# Redesigning a minibinder against a class I SAM-dependent methyltransferase

The target is a class I SAM-dependent methyltransferase from Bacteroidota, possibly a single domain of it.

Target sequence: MDFVIIDGNHRFEPTIRYFNKMKPNLHEYSVVVFDDIHWSKEMEQAWAAIKNDDSVTLTIDLFFIGLVFFRKEQKEKQHFIVQFK

Starting binder: DNLFLKYLKKYKKPTAEKAKEIAEKFIDKIEKGEEISKEEFMEGVAVFLGLAKKNPKNLDPLEAILVIFSKYKKGELTKKDKKKARKLLKKLPN

Computed backbone of the complex, before any changes:
């Protein structure tokens, strides 16, 4: 599974449950895209949990969407926040 | 977020030339202290994701550009960081 887009459901539990269900089908070059990661406190909590997942090695926070990567070539976890005016 | 999905559909099979053009523009704007818009960034990311379908290593230049962006905001950007990104861009397929 190379690329997955997760539409915003705006709730912590469904977001985490879906992420955990798809993880076994992901590989080191898979990309997961989460919508509306700053929609609510629940979504921000879900985003924080995703960033802290042991399999996640790189994230890109574009405010309206979050990109999640699992690359094993990372020497350490990296989380980028891109702010727009 | 319809805009990012629009770019993903537009760039299902992008050229390496397009990716290099966007990436060089990003580096140039960062060096000049110019802003990269949300739209420009989403387009660039979508292009590199499209290339990654052919070869996952095609994401390496995008990661290097993100390092440049992050280091620039911290005042830590070096000439080596930019050189690394440009080297990786040259490895993209024709």
């Amino acid at each position: 599974m190379d690329f997955v887009i997760i539409d915003g459901n705006h709730r912590f539990e469904p977001t985490i449950r879906y992420f955990n269900k798809m993880k076994p089908n992901l590989h080191e070059y898979s990309v997961v895209v989460f919508d509306d990661i700053h929609w609510s406190k629940e979504m921000e909590q879900a985003w924080a949990a995703i960033k802290n997942d042991d399999s996640v090695t790189l994230t890109i926070d574009l405010f309206f969407i979050g990109l999640v990567f699992f690359r094993k070539e990372q020497k350490e976890k990296q989380h980028f926040i891109v702010q727009f005016k | 977020d319809n805009l990012f999905l629009k770019y993903l559909k537009k760039y299902k099979k992008p050229t390496a030339e397009k990716a290099k053009e966007i990436a060089e523009k990003f580096i140039d704007k960062i060096e000049k202290g110019e802003e990269i818009s949300k739209e420009e960034f989403m387009e660039g990311v979508a292009v590199f994701l499209g290339l990654a379908k052919k070869n996952p290593k095609n994401l390496d230049p995008l990661e290097a550009i993100l390092v440049i962006f992050s280091k620039y905001k911290k005042g830590e950007l070096t000439k080596k960081d930019k050189k690394k990104a440009r080297k990786l861009l040259k490895k993209l397929p024709n």

All structures here are modelled, and every verdict on binding is a prediction drawn from them, not a measurement.

## Helix 4 and the binder's N-terminus

Round 1 makes the binder replacement p.Lys57Met, and predicted affinity is lower. Lys57, in helix 4, forms a salt bridge with target Glu73, whereas methionine finds no lasting partner. Losing the charge may outweigh a new hydrogen bond from binder Ser70 to the backbone of target Ile81. The starting design remains the template, the best design so far, on which each round builds.

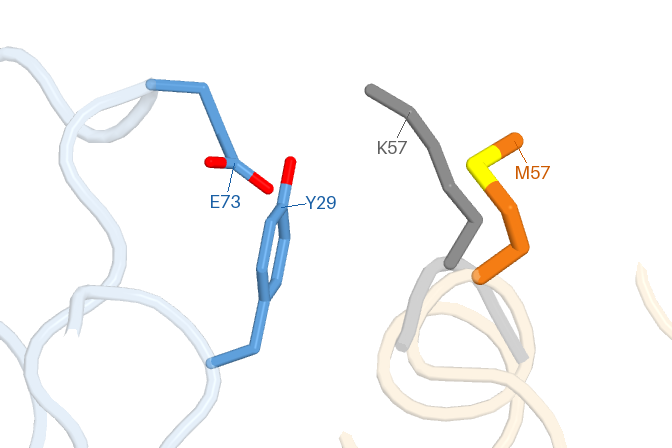
The site of p.Lys57Met, with the old side chain gray, the new one orange, and target Tyr29 and Glu73 blue. Dashes in these pictures mark polar contacts in a single prediction; the description keeps to bonds found in a majority of the models.

Round 2 combines p.Asp1Lys + p.Lys38Ala + p.Lys73Phe, which lowers predicted affinity. Lys1 removes a like-charge pairing with target Asp35, and Phe73 lies against target Val82, Gln83 and Phe84. In helix 3, however, Ala38 keeps target Phe84 but no longer reaches Phe64. The effects cannot be separated, and the template stands.

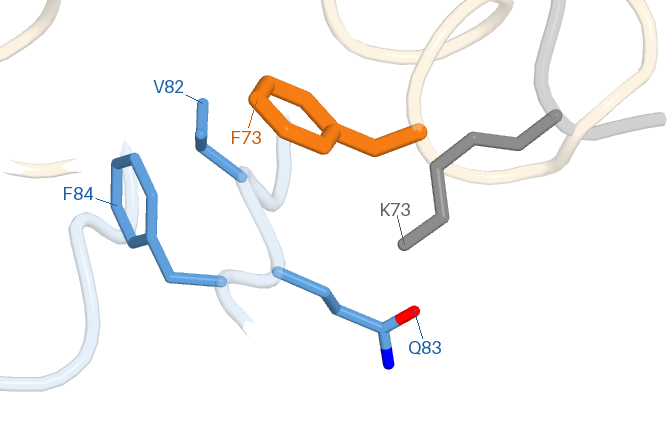
The replacement p.Lys73Phe beside target Val82, Gln83 and Phe84.

In round 3, p.Lys74Asn gives higher predicted affinity. The lysine has no stable contact, but asparagine hydrogen-bonds to the backbone of target Ile81. A short amide suits exposed strand backbone and plausibly anchors this part of helix 4, although nonpolar contacts also shift elsewhere. This design becomes the template.

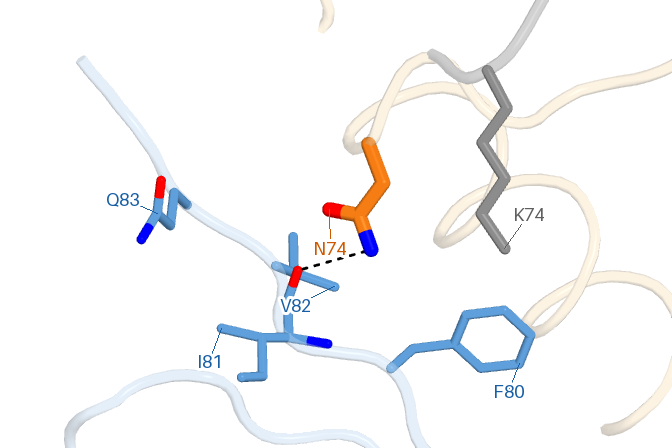
The replacement p.Lys74Asn with target Phe80, Ile81, Val82 and Gln83.

Round 4 tests p.Asp1Glu, leaving predicted affinity about the same. Neither acidic side chain engages the target steadily from the N-terminal loop, so the extra length appears to offer nothing. Asp1 stays.

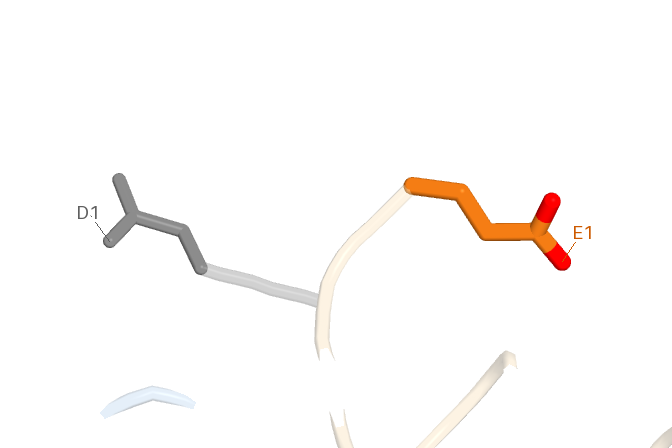
The site of p.Asp1Glu, with no target residue near enough to draw.

With p.Lys73Val in round 5, predicted affinity rises. Both side chains rest against target Val82 and Phe84, but valine probably fits this nonpolar patch better because it brings no charge and less flexibility. Binder Asn74 also gains a hydrogen bond to the backbone of target Gln83, while binder Glu63 loses its salt bridge to target Arg71. Val73 joins the template.

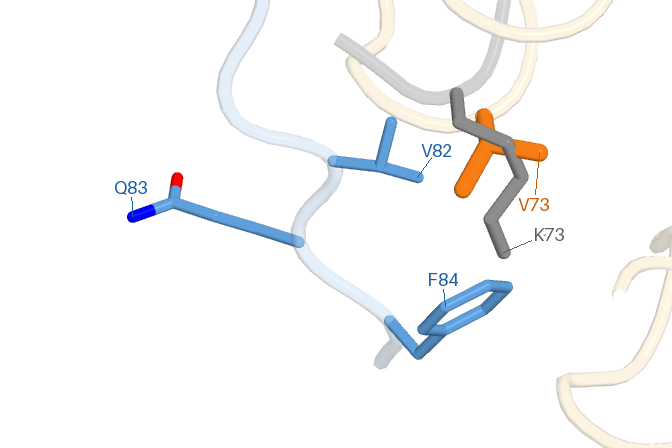
The replacement p.Lys73Val against target Val82, Gln83 and Phe84.

## Helix 3 and its neighbours on the target's strands

Round 6 introduces p.Gly50Leu, and predicted affinity is higher. Neither residue holds a target contact, so direct interactions do not explain the gain. Leucine favors helices more than glycine does and may steady helix 3, where binder Val45 now meets target Leu62 and Leu67. Leu50 is carried forward.

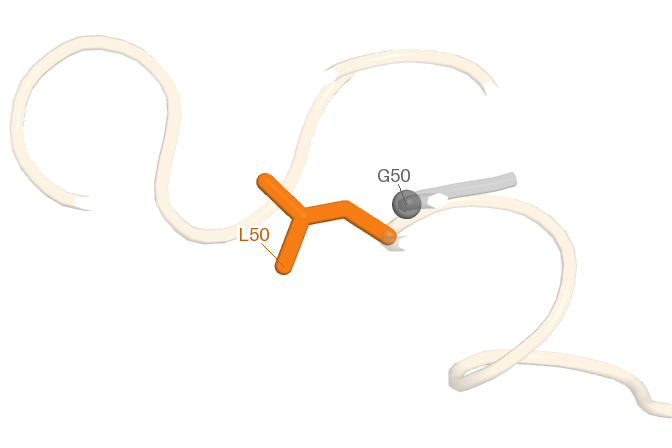
The site of p.Gly50Leu, with no target residue close enough to show.

In round 7, p.Pro56Arg leaves predicted affinity essentially unchanged. Proline, in helix 4, sits against target Asp2 and Tyr29. Arginine keeps the tyrosine contact, forms a salt bridge with target Asp2 and hydrogen-bonds to target His27. The cost of desolvating and ordering a long side chain may cancel these gains. The template keeps Pro56.

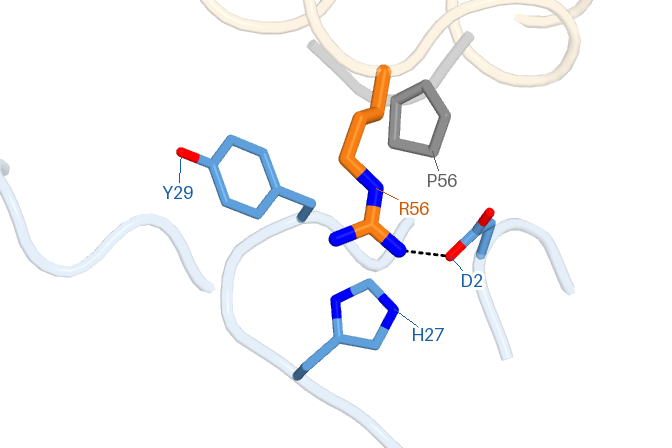
The replacement p.Pro56Arg with target Asp2, His27 and Tyr29.

Round 8 applies p.Phe41Val + p.Lys53Val + p.Asn74Gly, and predicted affinity is far lower. In helix 3, Val41 retains target Phe84 but loses Leu62, while Val53 touches target Phe3 as the lysine does. Gly74 gives up the hydrogen bonds to the backbone of target Ile81 and Gln83. The losses at binder positions 41 and 74 are likely causes, though neither is isolated. None of the replacements is kept.

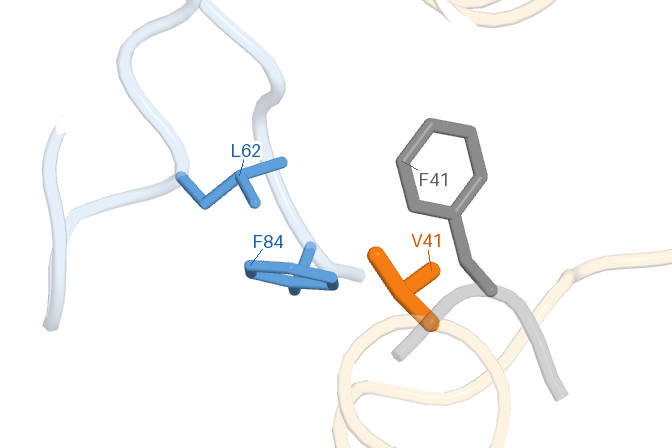
The replacement p.Phe41Val beside target Leu62 and Phe84.

Round 9 tries p.Pro56Tyr, which lowers predicted affinity. Tyrosine contacts target Tyr29 but, unlike proline or arginine, misses target Asp2. Binder Leu59 also loses target Phe69, suggesting that the bulky ring disturbs nearby packing. The template is unchanged.

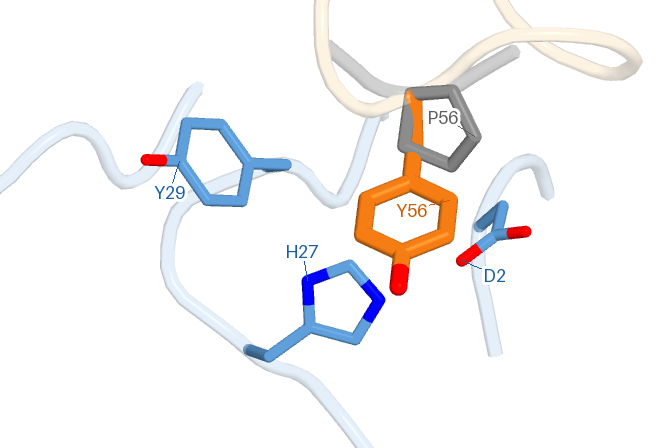
The replacement p.Pro56Tyr with target Asp2, His27 and Tyr29.

After p.Lys57Arg in round 10, predicted affinity is about level. In this template Lys57 only grazes target Tyr29, and arginine makes no persistent contact. The exchange preserves the positive charge, which may be why it is tolerated where methionine is not. Lys57 remains.

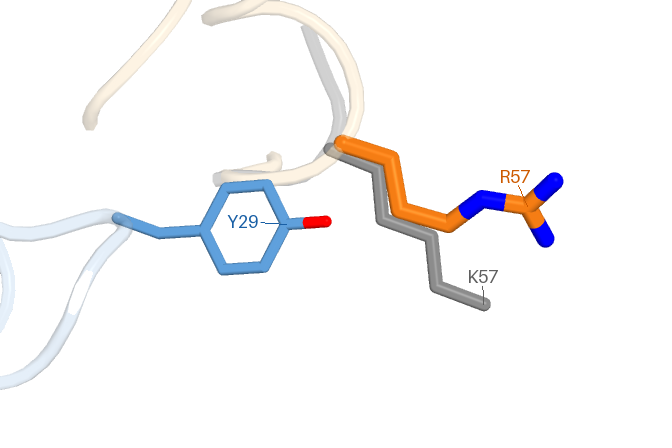
The replacement p.Lys57Arg near target Tyr29.

Round 11 brings together p.Phe4Tyr + p.Phe41Met + p.Leu49Asn, and predicted affinity falls sharply. Tyr4, in helix 1, still meets target Val33 and Ile65, and Met41 still meets target Leu62 and Phe84. In helix 3, Leu49 spans target Phe3, Val31, Leu67 and Phe69, of which asparagine retains only Phe3. A polar amide on this hydrophobic surface is the leading suspect, but the other replacements may contribute. All are discarded.

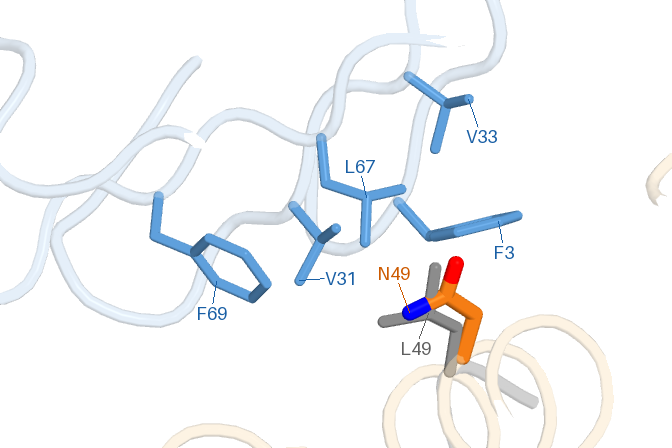
The replacement p.Leu49Asn facing target Phe3, Val31, Val33, Leu67 and Phe69.

Round 12 makes p.Asn74Gln, with little change in predicted affinity. Glutamine keeps the hydrogen bond to the backbone of target Gln83 and trades the one to Ile81 for packing along target Ile81, Val82 and Gln83. The trade appears even, and Asn74 stays.

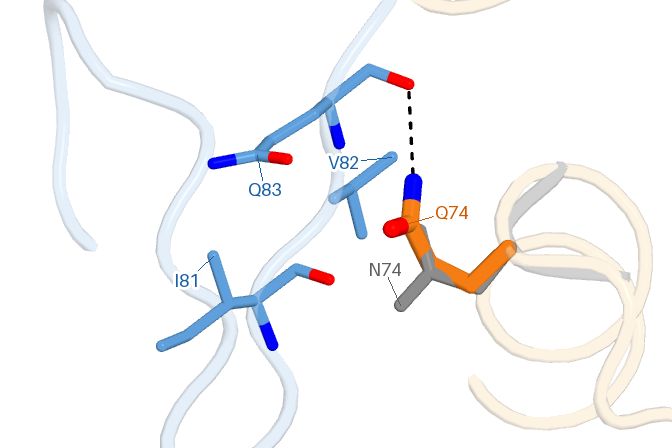
The replacement p.Asn74Gln alongside target Ile81, Val82 and Gln83.

In round 13, p.Leu49Thr yields lower predicted affinity. Like asparagine, threonine holds target Phe3 but loses Val31, Leu67 and Phe69; binder Val45 also parts from target Leu62 and Leu67. Made alone, this replacement supports the inference that position 49 needs leucine's nonpolar reach. The template retains Leu49.

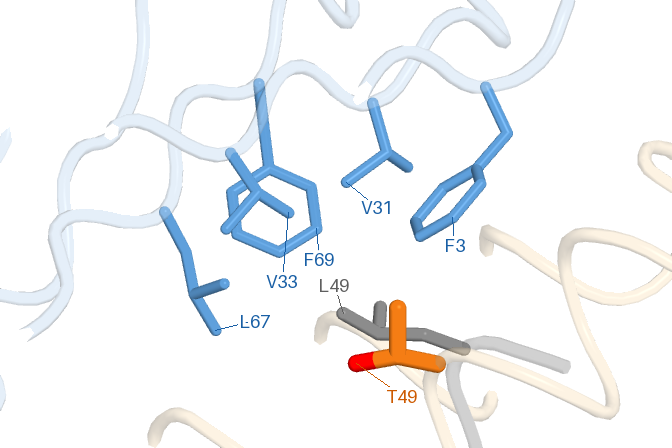
The replacement p.Leu49Thr facing target Phe3, Val31, Val33, Leu67 and Phe69.

## The surface around target Tyr29, Phe69 and Arg71

Round 14 combines p.Asp1Ser + p.Pro56Arg + p.Glu63Ala, and predicted affinity is higher. Ser1, like aspartate, merely brushes target Phe64. Arg56 again bonds with target Asp2 and His27 and rests on Tyr29. In helix 4, Ala63 keeps target Phe69 and Arg71 but loses Leu58. The template's Glu63 lacks a salt bridge, so removing its charge from a largely nonpolar site may help. Arg56 alone makes little difference, and no single replacement can be credited. All three enter the template.

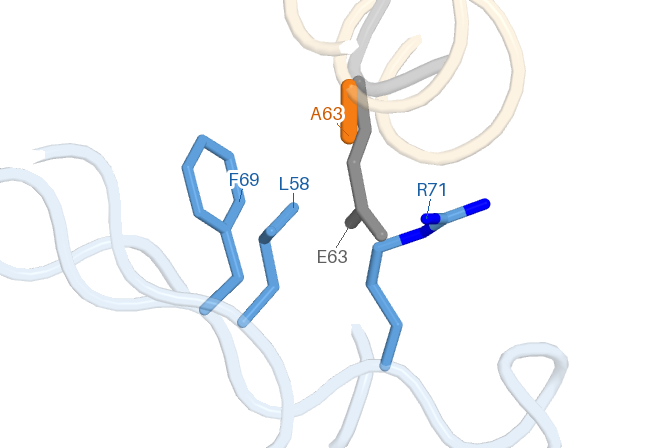
The replacement p.Glu63Ala with target Leu58, Phe69 and Arg71.

With p.Leu59Phe in round 15, predicted affinity drops. Leucine, in helix 4, nestles among target Tyr29, Val31 and Phe69; phenylalanine keeps these and adds target Arg71. The contacts do not account for the decline, though the rigid ring may fit the space less well. Leu59 is retained.

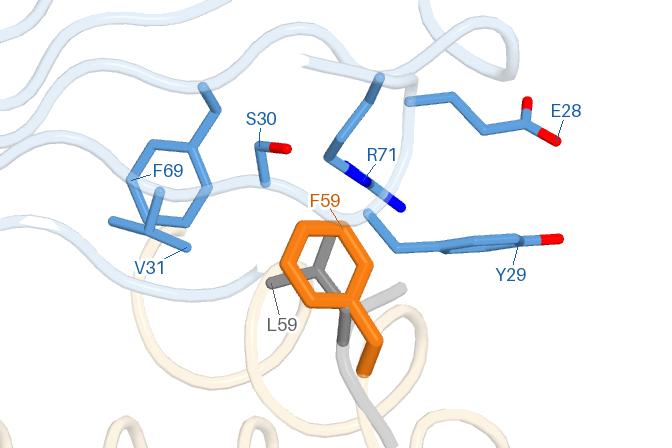
The replacement p.Leu59Phe among target residues including Tyr29, Val31, Phe69 and Arg71.

## The loops around target Leu62 and Lys85

Round 16 tests p.Glu35Tyr, and predicted affinity holds roughly steady. This binder loop position goes from skimming target Lys85 to lying against it and hydrogen-bonding to its backbone. Contacts with a presumably mobile chain end may be worth little. Glu35 stays.

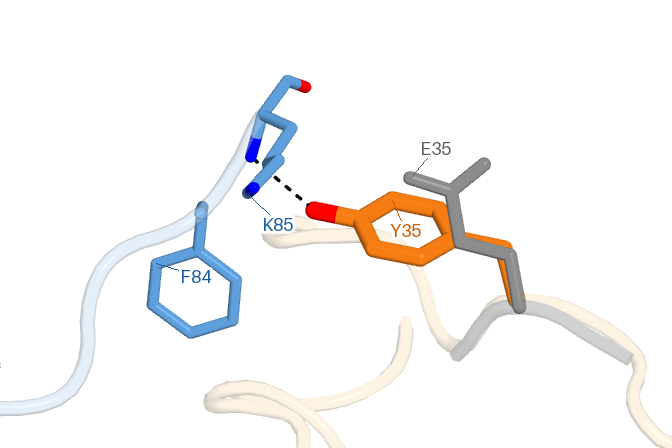
The replacement p.Glu35Tyr near target Phe84 and Lys85.

In round 17, p.Met42Phe gives about the same predicted affinity. Both side chains reach from helix 3 to target Leu62 and Ile65, and the ring adds target Phe84. Methionine apparently covers this patch well enough, and it remains in the template.

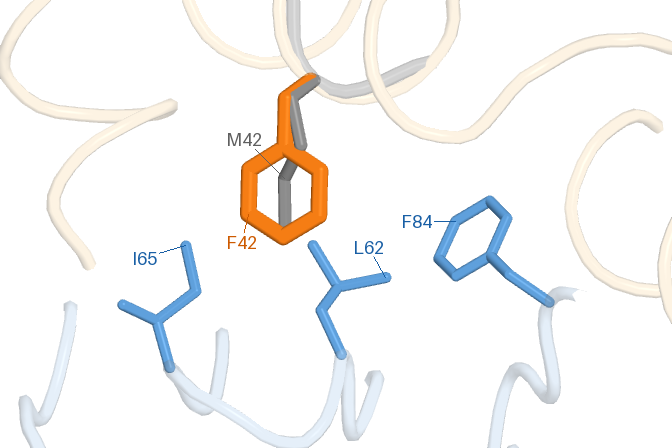
The replacement p.Met42Phe with target Leu62, Ile65 and Phe84.

## The whole interface

The best design is the template from round 14, carrying p.Asp1Ser + p.Gly50Leu + p.Pro56Arg + p.Glu63Ala + p.Lys73Val + p.Lys74Asn. Its predicted affinity is far higher than the starting design's, and its interface is modelled with confidence.

Final binder: SNLFLKYLKKYKKPTAEKAKEIAEKFIDKIEKGEEISKEEFMEGVAVFLLLAKKNRKNLDPLAAILVIFSKYVNGELTKKDKKKARKLLKKLPN

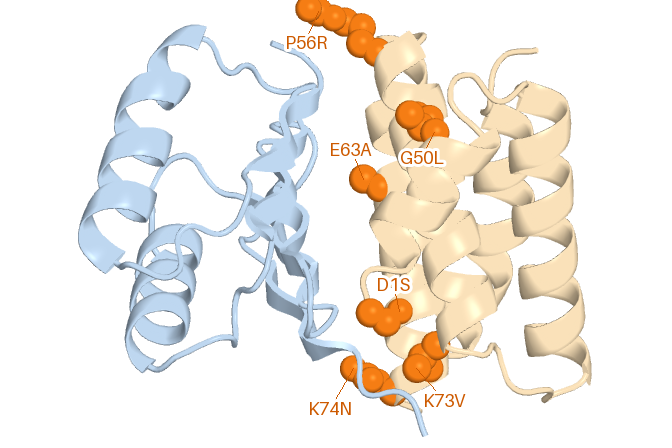
The final complex, with the target pale blue, the binder pale orange and the side chains that differ from the start as orange spheres.

The predictions favor a binder that covers the target's hydrophobic strands with well-fitted nonpolar side chains. Binder Leu49 lies over target Phe3, Val31 and Phe69, and binder Leu59 over target Tyr29, Val31 and Phe69. Binder Phe4, Phe41, Met42 and Val45 extend this cover across target Val33, Leu62, Ile65, Leu67 and Phe84.

Toward the target's C-terminus, the models favor a compact nonpolar residue at binder position 73 and an amide at 74 that can hydrogen-bond to target backbone. They also prefer leucine to glycine at binder position 50, despite its lack of direct contact. Binder Ser1, Arg56 and Ala63 are supported as a group.

The predictions argue against short polar residues at binder position 49, tyrosine at 56, phenylalanine at 59 and, probably, loss of the positive charge at 57. Extra contacts alone, as with binder Tyr35 or Phe42, need not raise predicted affinity.